# A minibinder against an AsnC family transcriptional regulator

The starting design was a helical minibinder of 64 residues that rested its third and fourth helices against an AsnC family transcriptional regulator from Acidobacteriota.

Target sequence: MPKRDLDDMDRRLLAELGADARLTQVTLAARVGLSRSAVQARLRRLEREGVILGYTLRLGVEKRPGIRAYLLVNGSGPSHDRAVKLLEAFPEVRVADSVSGDIDLVLQVEVERLEDLNRLRDDLARMPGVACTRTLLVLAPRFDRR

Starting sequence: GLEEYDRAAAAGDPAGVSAWLAEHYGPDMARAFDNLYANARTPRSQRMLYEYIRERLEGEPLLR

Here is the predicted structure of the unmutated complex.
Amino acid sequence: MPKRDLDDMDRRLLAELGADARLTQVTLAARVGLSRSAVQARLRRLEREGVILGYTLRLGVEKRPGIRAYLLVNGSGPSHDRAVKLLEAFPEVRVADSVSGDIDLVLQVEVERLEDLNRLRDDLARMPGVACTRTLLVLAPRFDRR
Amino acid sequence: GLEEYDRAAAAGDPAGVSAWLAEHYGPDMARAFDNLYANARTPRSQRMLYEYIRERLEGEPLLR
Repeated sequence: MPKRDLDDMDRRLLAELGADARLTQVTLAARVGLSRSAVQARLRRLEREGVILGYTLRLGVEKRPGIRAYLLVNGSGPSHDRAVKLLEAFPEVRVADSVSGDIDLVLQVEVERLEDLNRLRDDLARMPGVACTRTLLVLAPRFDRR
Repeated sequence: GLEEYDRAAAAGDPAGVSAWLAEHYGPDMARAFDNLYANARTPRSQRMLYEYIRERLEGEPLLR
């Protein structure tokens, strides 16, 4: 995998945008000591190179944490890549990893309601090449250093 | 309502919890609990599951 070379100015721009993604390019330029056009060029490059993957919202009042779980999936060998491809159609599946050991796939999933876990599990069990699943609910997050 | 849930959970009675959930939140919720409970292999994970569900219920309206 190619490494991304970030200079100090790139890091400062990312830090400013991380704190407030609505900052204008004029304000960013003033804060980091660049021209507006230099800021624009750097942001375009950071987006093009995949350093900035996108922007999203953090919702406040009335949002509660999603129900997080790990699904452990085994399947028949020839259909493994097809199962992975089909998983892309499930927005509830946030991460899918092929792992070493007795389990073929570990999925990190997030749903809004507990009964949605059953529906997701049932949907996965009907997929071609899926032989069994196990659901491990995240009962309490302990820590996350990411 | 949740007094019956709390009694069944304290008594270690998953069938009572499941029945209560089916009555107040519907059969899909009860089935979700049953499947999660089947994987809760220790007394501590069972207690944590009851508590997790208890917390989620505070945010969801009851069925009529």

The middle of the interface was hydrophobic. Binder M29, A32 and I53 lay against target L114, while binder L36, M48, L49 and Y52 covered target L137 and L139 between them. Along helix 3, binder R31 formed a salt bridge with target D122, N35 hydrogen-bonded to target N118, and N39 to the backbone of target T135. Binder R56 and E60 both sat beside target R64.

Every structure and binding outcome here is a computed prediction, not a measurement.

## 1. M29L and N39E

With M29L and N39E in place, predicted binding was stronger than for the starting design. On helix 3, L29 kept the methionine's contact with target L114 and added E115. Position 39 traded its hydrogen bond to the target T135 backbone for packing against R134 and L136 and a salt bridge with R134. Either substitution could account for the gain, and both were carried forward in the current lead.

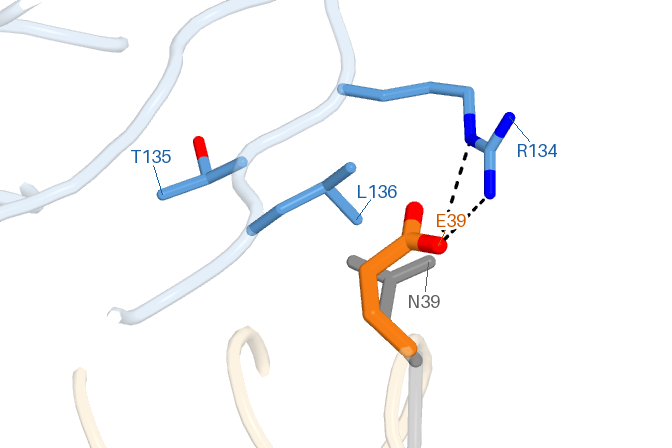
N39E beside target R134, T135 and L136, with the old side chain in gray, the new one in orange and target residues in blue. The close-ups each come from a single predicted structure, whose polar contacts are dashed; the text counts only contacts that most of the models share.

## 2. R31Q

Modelled affinity following R31Q was maintained relative to the current lead. In the lead's model, this helix 3 arginine no longer paired with target D122 and only grazed N118. Glutamine did the same, so there was apparently little to lose. It was not kept.

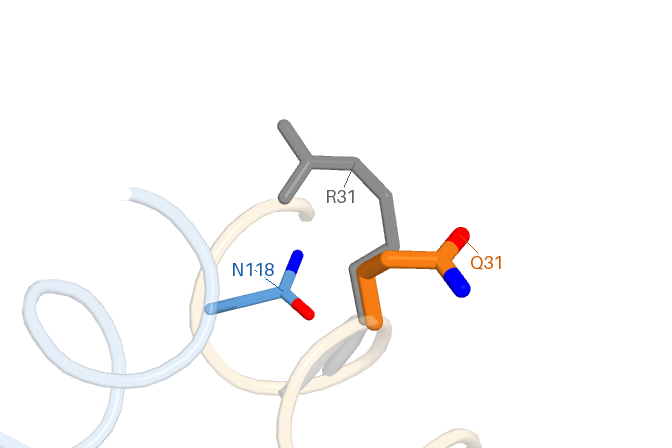
R31Q beside target N118.

## 3. E60K

Under E60K, predicted affinity held steady. The glutamate, in the loop after helix 4, had formed a salt bridge with target R64, whereas lysine found no lasting partner. Ion pairs between flexible loops often contribute little, which may explain the tolerance. The lead retained E60.

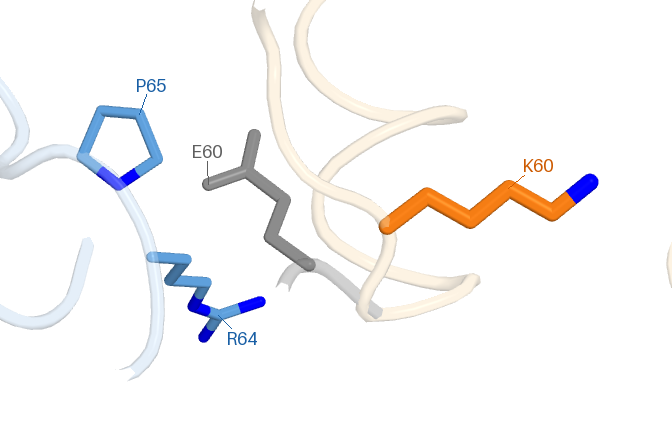
E60K with target R64 and P65.

## 4. R31Y and E39Y

Together, R31Y and E39Y were predicted to weaken binding. Y31 only brushed target N118, as arginine had. Y39 still leaned on target R134 but lost the salt bridge and the contact with L136. The missing charge pair seemed the likelier cause, although neither tyrosine was tried alone.

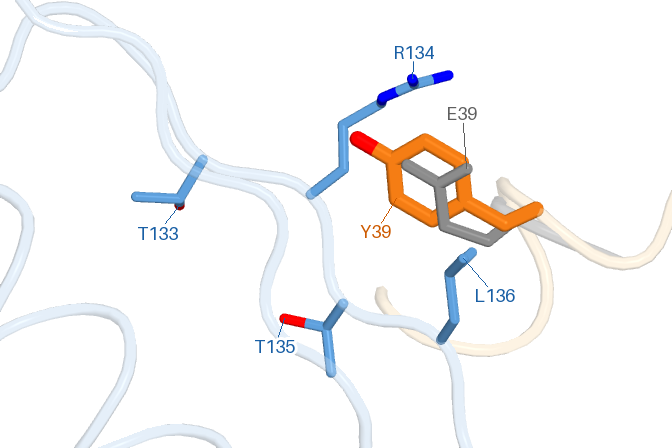
E39Y with target T133, R134, T135 and L136.

## 5. L29A

With L29A in place, computed binding was weaker than for the current lead. Leucine had reached from helix 3 to target L114 and E115, and alanine held on to neither. Binder R56 also lost its backbone hydrogen bond to target R64. A methyl group was probably too small to cover this part of the target helix.

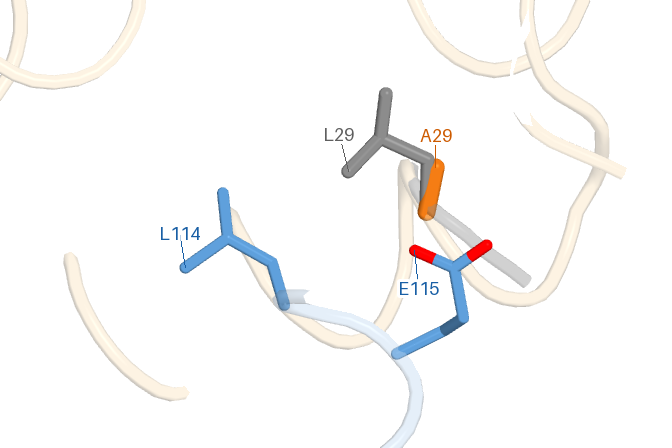
L29A with target L114 and E115.

## 6. P61A

Expected affinity after P61A stayed level with the current lead. This loop proline had only skimmed target R64, and alanine made no consistent contact, suggesting that the position lay outside the working interface. Proline was retained.

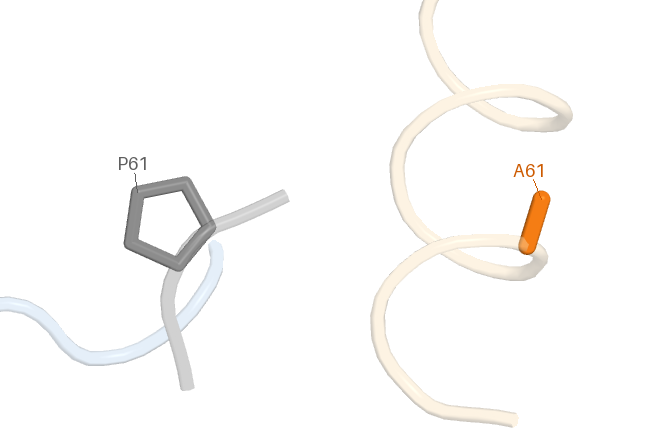
P61A, with the old binder laid onto the new pose and no target residue near enough to draw.

## 7. E39L and R56N

Under E39L and R56N, predicted affinity fell sharply. In the lead, E39 paired with target R134, while R56 on helix 4 lay against target R64 and I67 and hydrogen-bonded to the P65 backbone. The variant could not be placed reliably, so its contacts were unknown. Leucine cannot form a salt bridge and asparagine has much less reach than arginine, so separate parts of the interface may have loosened at once.

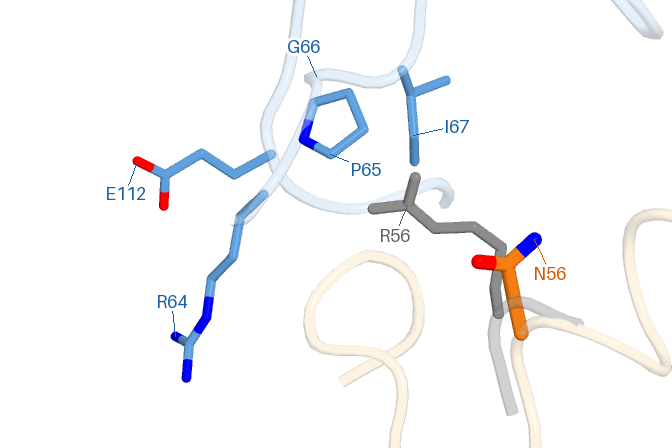
R56N with target R64, P65, G66, I67 and E112.

## 8. E39H

On its own, E39H was predicted to weaken binding greatly. Histidine stayed against target R134 but gave up the salt bridge and the packing with L136. Binder R41 no longer sat near the like charge of target R134, yet any relief was evidently insufficient. Since histidine is mostly neutral, this variant suggested that glutamate's charge and fit mattered here. The contacts did not explain why it fared worse than the variant containing Y39.

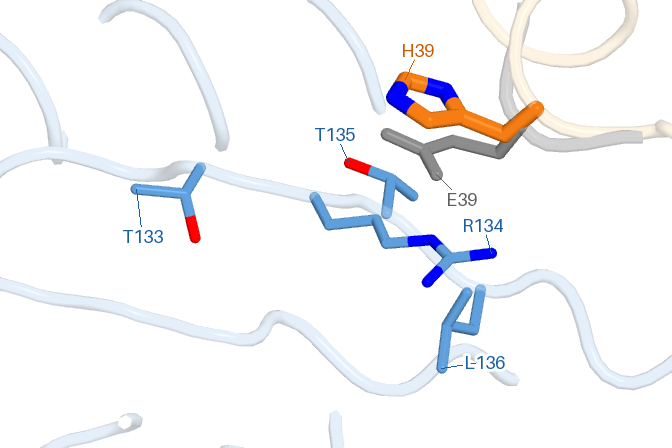
E39H with target T133, R134, T135 and L136.

## 9. L29E

With L29E in place, modelled binding was weaker than for the current lead. Glutamate still touched target L114, but it brought a negative charge close to E115, where leucine had simply packed. Binder D28 also came near that target acid, and N35 gained contact with target R121. Repulsion was a plausible cause. Taken with L29A, the result pointed to a sizeable nonpolar side chain at position 29.

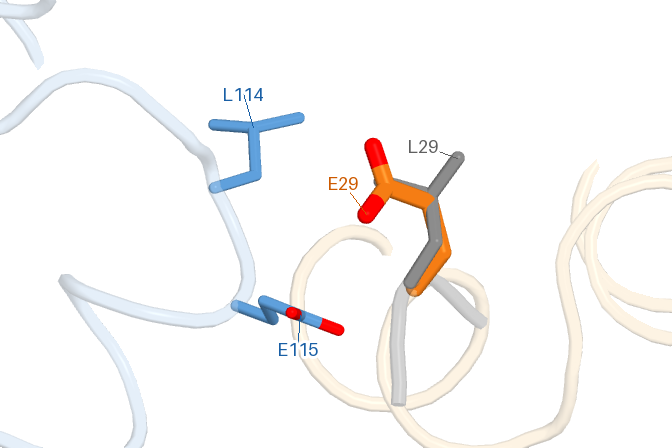
L29E with target L114 and E115.

## 10. L49R and I53A

Predicted affinity following L49R and I53A dropped far below that of the current lead. On helix 4, L49 had rested on target L139, while I53 made only glancing contact with target L114. No dependable bound arrangement emerged for the variant. A charge against a hydrophobic patch could be costly, and alanine might have loosened the binder's own packing, but the effects could not be separated.

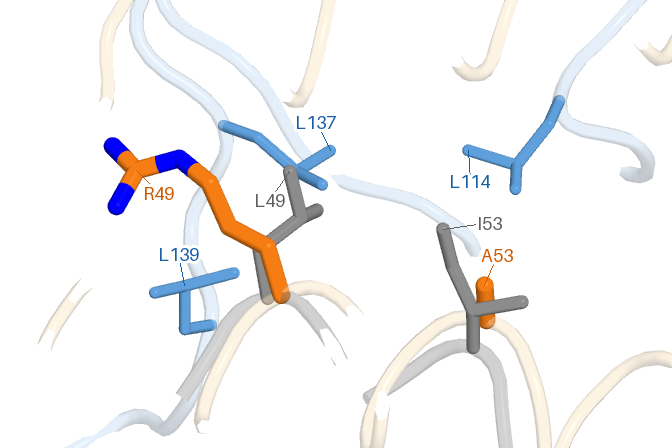
L49R and I53A with target L114, L137 and L139.

## 11. I53T

Under I53T, computed affinity was essentially unchanged. Threonine, like isoleucine, only grazed target L114. So marginal a contact could apparently accept a smaller, more polar side chain with similar branching. The lead still carried just M29L and N39E.

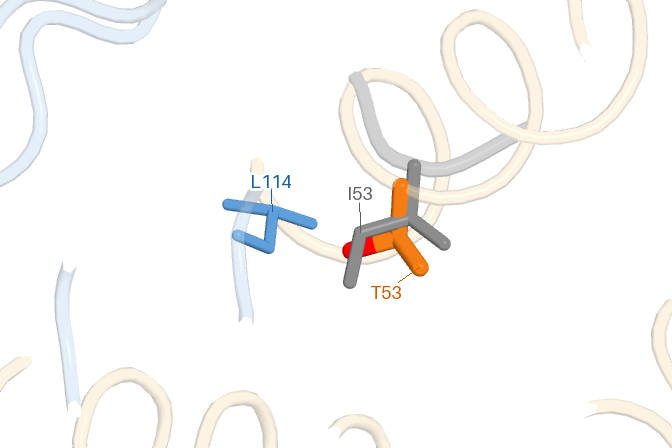
I53T beside target L114.

## 12. R56Y

The R56Y substitution was predicted to strengthen binding. Arginine had made backbone hydrogen bonds with target R64 and P65, but held its positive charge near that of R64. Tyrosine gave up those bonds, kept the packing with target R64 and I67, and extended it to R113 and L114. It also hydrogen-bonded to the target's L114 backbone and to E115, while binder N35 gained a hydrogen bond to target R121.

A neutral ring with a polar tip probably suited this mixed surface and eased the repulsion. The variant became the current lead.

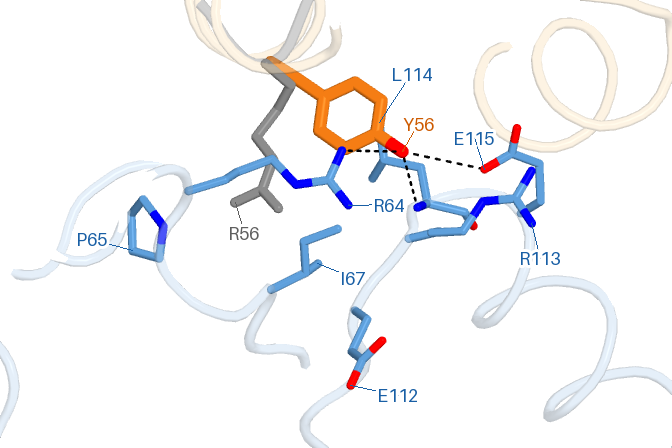
R56Y among target R64, P65, I67, R113, L114 and E115.

## 13. A32G and L36K

With A32G and L36K in place, predicted binding was far weaker than for the current lead. Both positions lay on the contact face of helix 3, A32 against target L114 and L36 against target L137. The variant's placement was too uncertain to assign contacts. Glycine tends to destabilize helices and lysine would bring charge into a nonpolar region, so either or both could have been responsible.

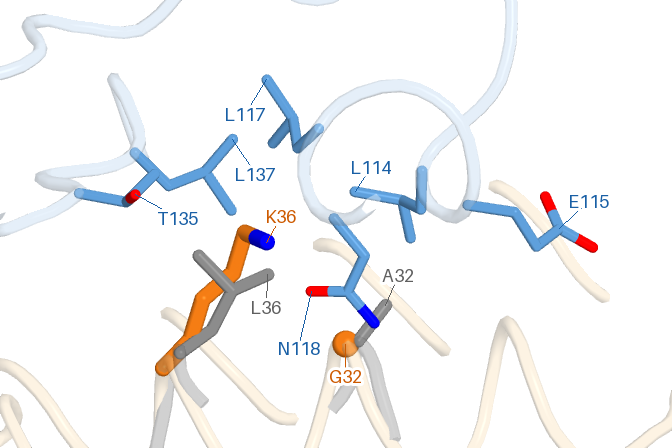
L36K and A32G, with the variant laid onto the earlier design's pose, near target L114, L117, N118 and L137.

## 14. L62P

Modelled affinity following L62P matched that of the current lead. Neither residue, in the binder's terminal loop, engaged the target consistently. Binder E60 picked up a salt bridge with target R113 without evident benefit, again suggesting that this loop's ion pairs counted for little. The substitution was not carried forward.

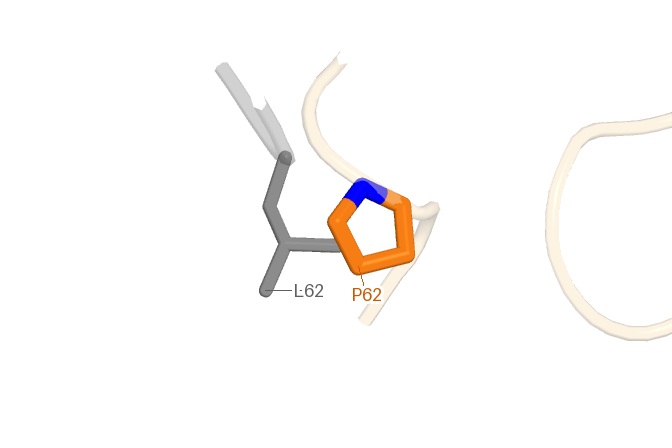
L62P, with no target residue near enough to draw.

## 15. R31H and L36F

Under R31H and L36F, expected affinity went down. In this lead, R31 lay against target N118 and again paired with D122, whereas histidine merely brushed N118. F36 kept the leucine's contact with target L137 and added L114 and L117. Meanwhile, target L114 gained binder Y52 as a neighbour and lost A32. The extra packing brought no net gain, perhaps because the salt bridge was gone or because the ring crowded the centre.

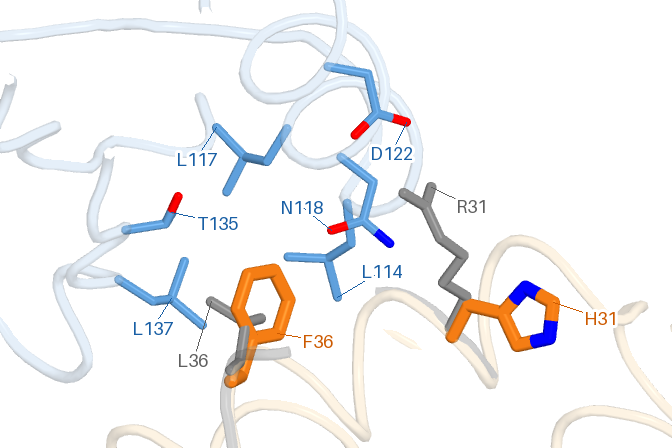
L36F and R31H with target L114, L117, N118, D122 and L137.

## 16. D28E

The D28E substitution was predicted to strengthen binding. Both acids packed from helix 3 against target E115, but glutamate also engaged target N118 through side-chain and backbone hydrogen bonds. Binder A32 gained a backbone hydrogen bond to N118 too, while N35 lost its hydrogen bonds to target N118 and R121. The extra methylene probably allowed a more favorable polar network at the same charge. E28 joined the current lead.

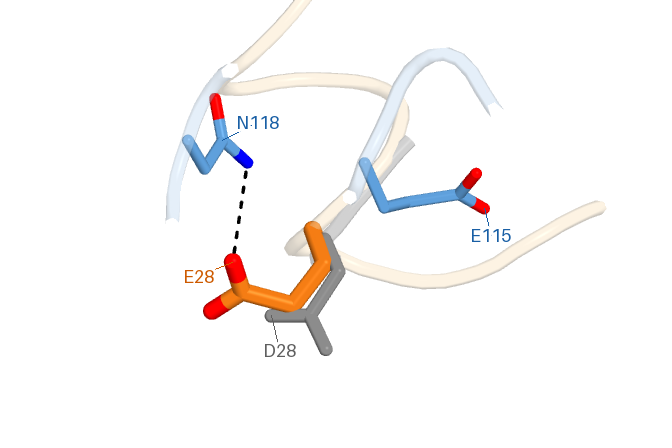
D28E with target E115 and N118.

## 17. Y56L

With Y56L in place, computed binding was weaker than for the current lead. Leucine retained contact with target L114 but lost I67 and R113, along with the hydrogen bonds to the L114 backbone and E115. New packing between binder L36 and target L114 did not compensate. Removing arginine's charge was therefore probably only part of tyrosine's advantage, with its ring and hydroxyl also contributing.

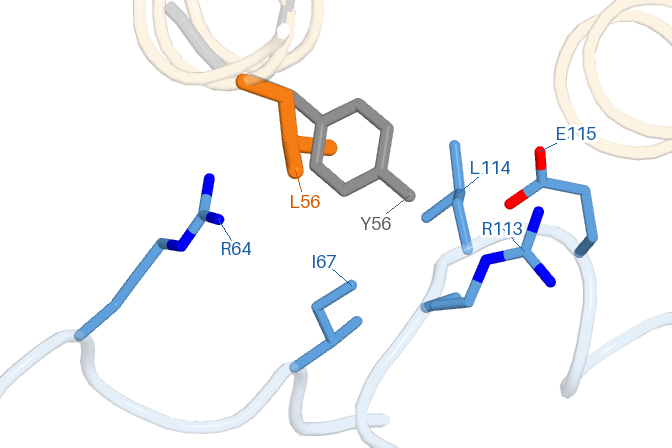
Y56L with target R64, I67, R113, L114 and E115.

## 18. L49Y

Predicted affinity following L49Y decreased relative to the current lead. Tyrosine kept this helix 4 position on target L139 and reached L137 as well. On helix 3, however, E28 and A32 lost their hydrogen bonds to target N118, while N35 regained its own and L36 met target L117. The larger ring may have shifted the binder enough to undo the network that accompanied D28E. Leucine was retained.

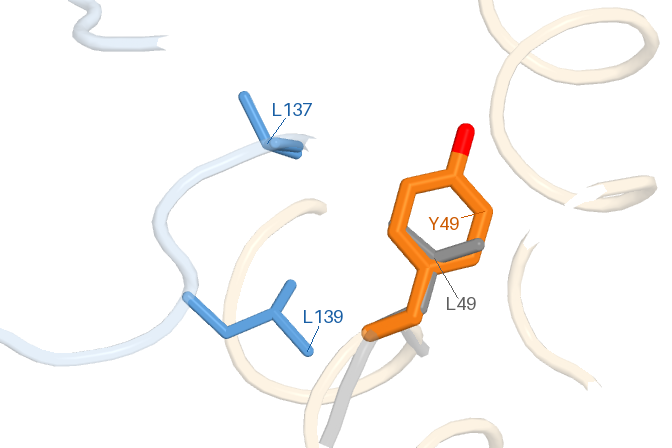
L49Y with target L137 and L139.

## The resulting design

The best design overall was variant 16, which carried D28E, M29L, N39E and R56Y. It was predicted to bind far more strongly than the starting design, and its interface was modelled with confidence.

Final sequence: GLEEYDRAAAAGDPAGVSAWLAEHYGPELARAFDNLYAEARTPRSQRMLYEYIREYLEGEPLLR

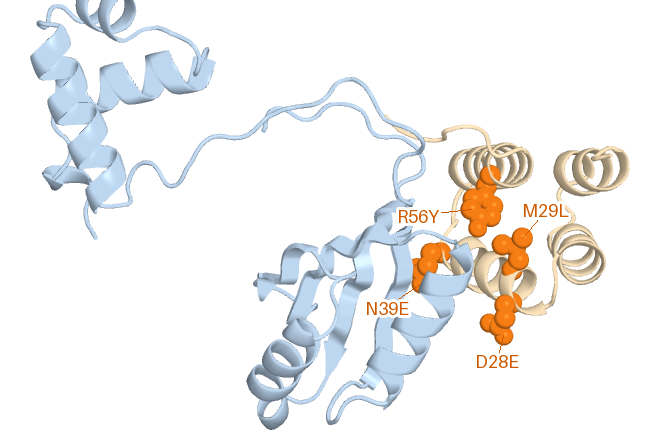
The whole final complex, with the target in pale blue, the binder in pale orange and side chains that differ from the start as orange spheres.

## What this target wants from a binder

The predictions favored a nonpolar centre of moderately sized side chains: binder L29 and A32 on target L114, L36 on target L137, and L49 on target L139. Binder M48 and Y52 completed that surface but were never varied. Position 29 did better with leucine than with alanine or glutamate, and position 49 better with leucine than with tyrosine. The case for A32 and L36 was less direct, since they changed only in paired substitutions.

Around that centre, the models preferred specific polar partners. These were glutamate at binder position 39 for target R134, glutamate at 28 to reach target N118, and tyrosine at 56 to pack among target I67, R113 and L114 while making hydrogen bonds. Binder R31 paired with target D122 in some models, although its separate value remained uncertain. Position 53 and loop positions 60 to 62 tolerated the single substitutions tried.

The predictions argued against removing the acid at 39, placing one at 29 beside target E115, or replacing the tyrosine at 56 with leucine or arginine. They also favored keeping positive charges and aromatic rings out of positions 36 and 49, where every variant carrying one lost ground, even when it touched more of the target's hydrophobic patch.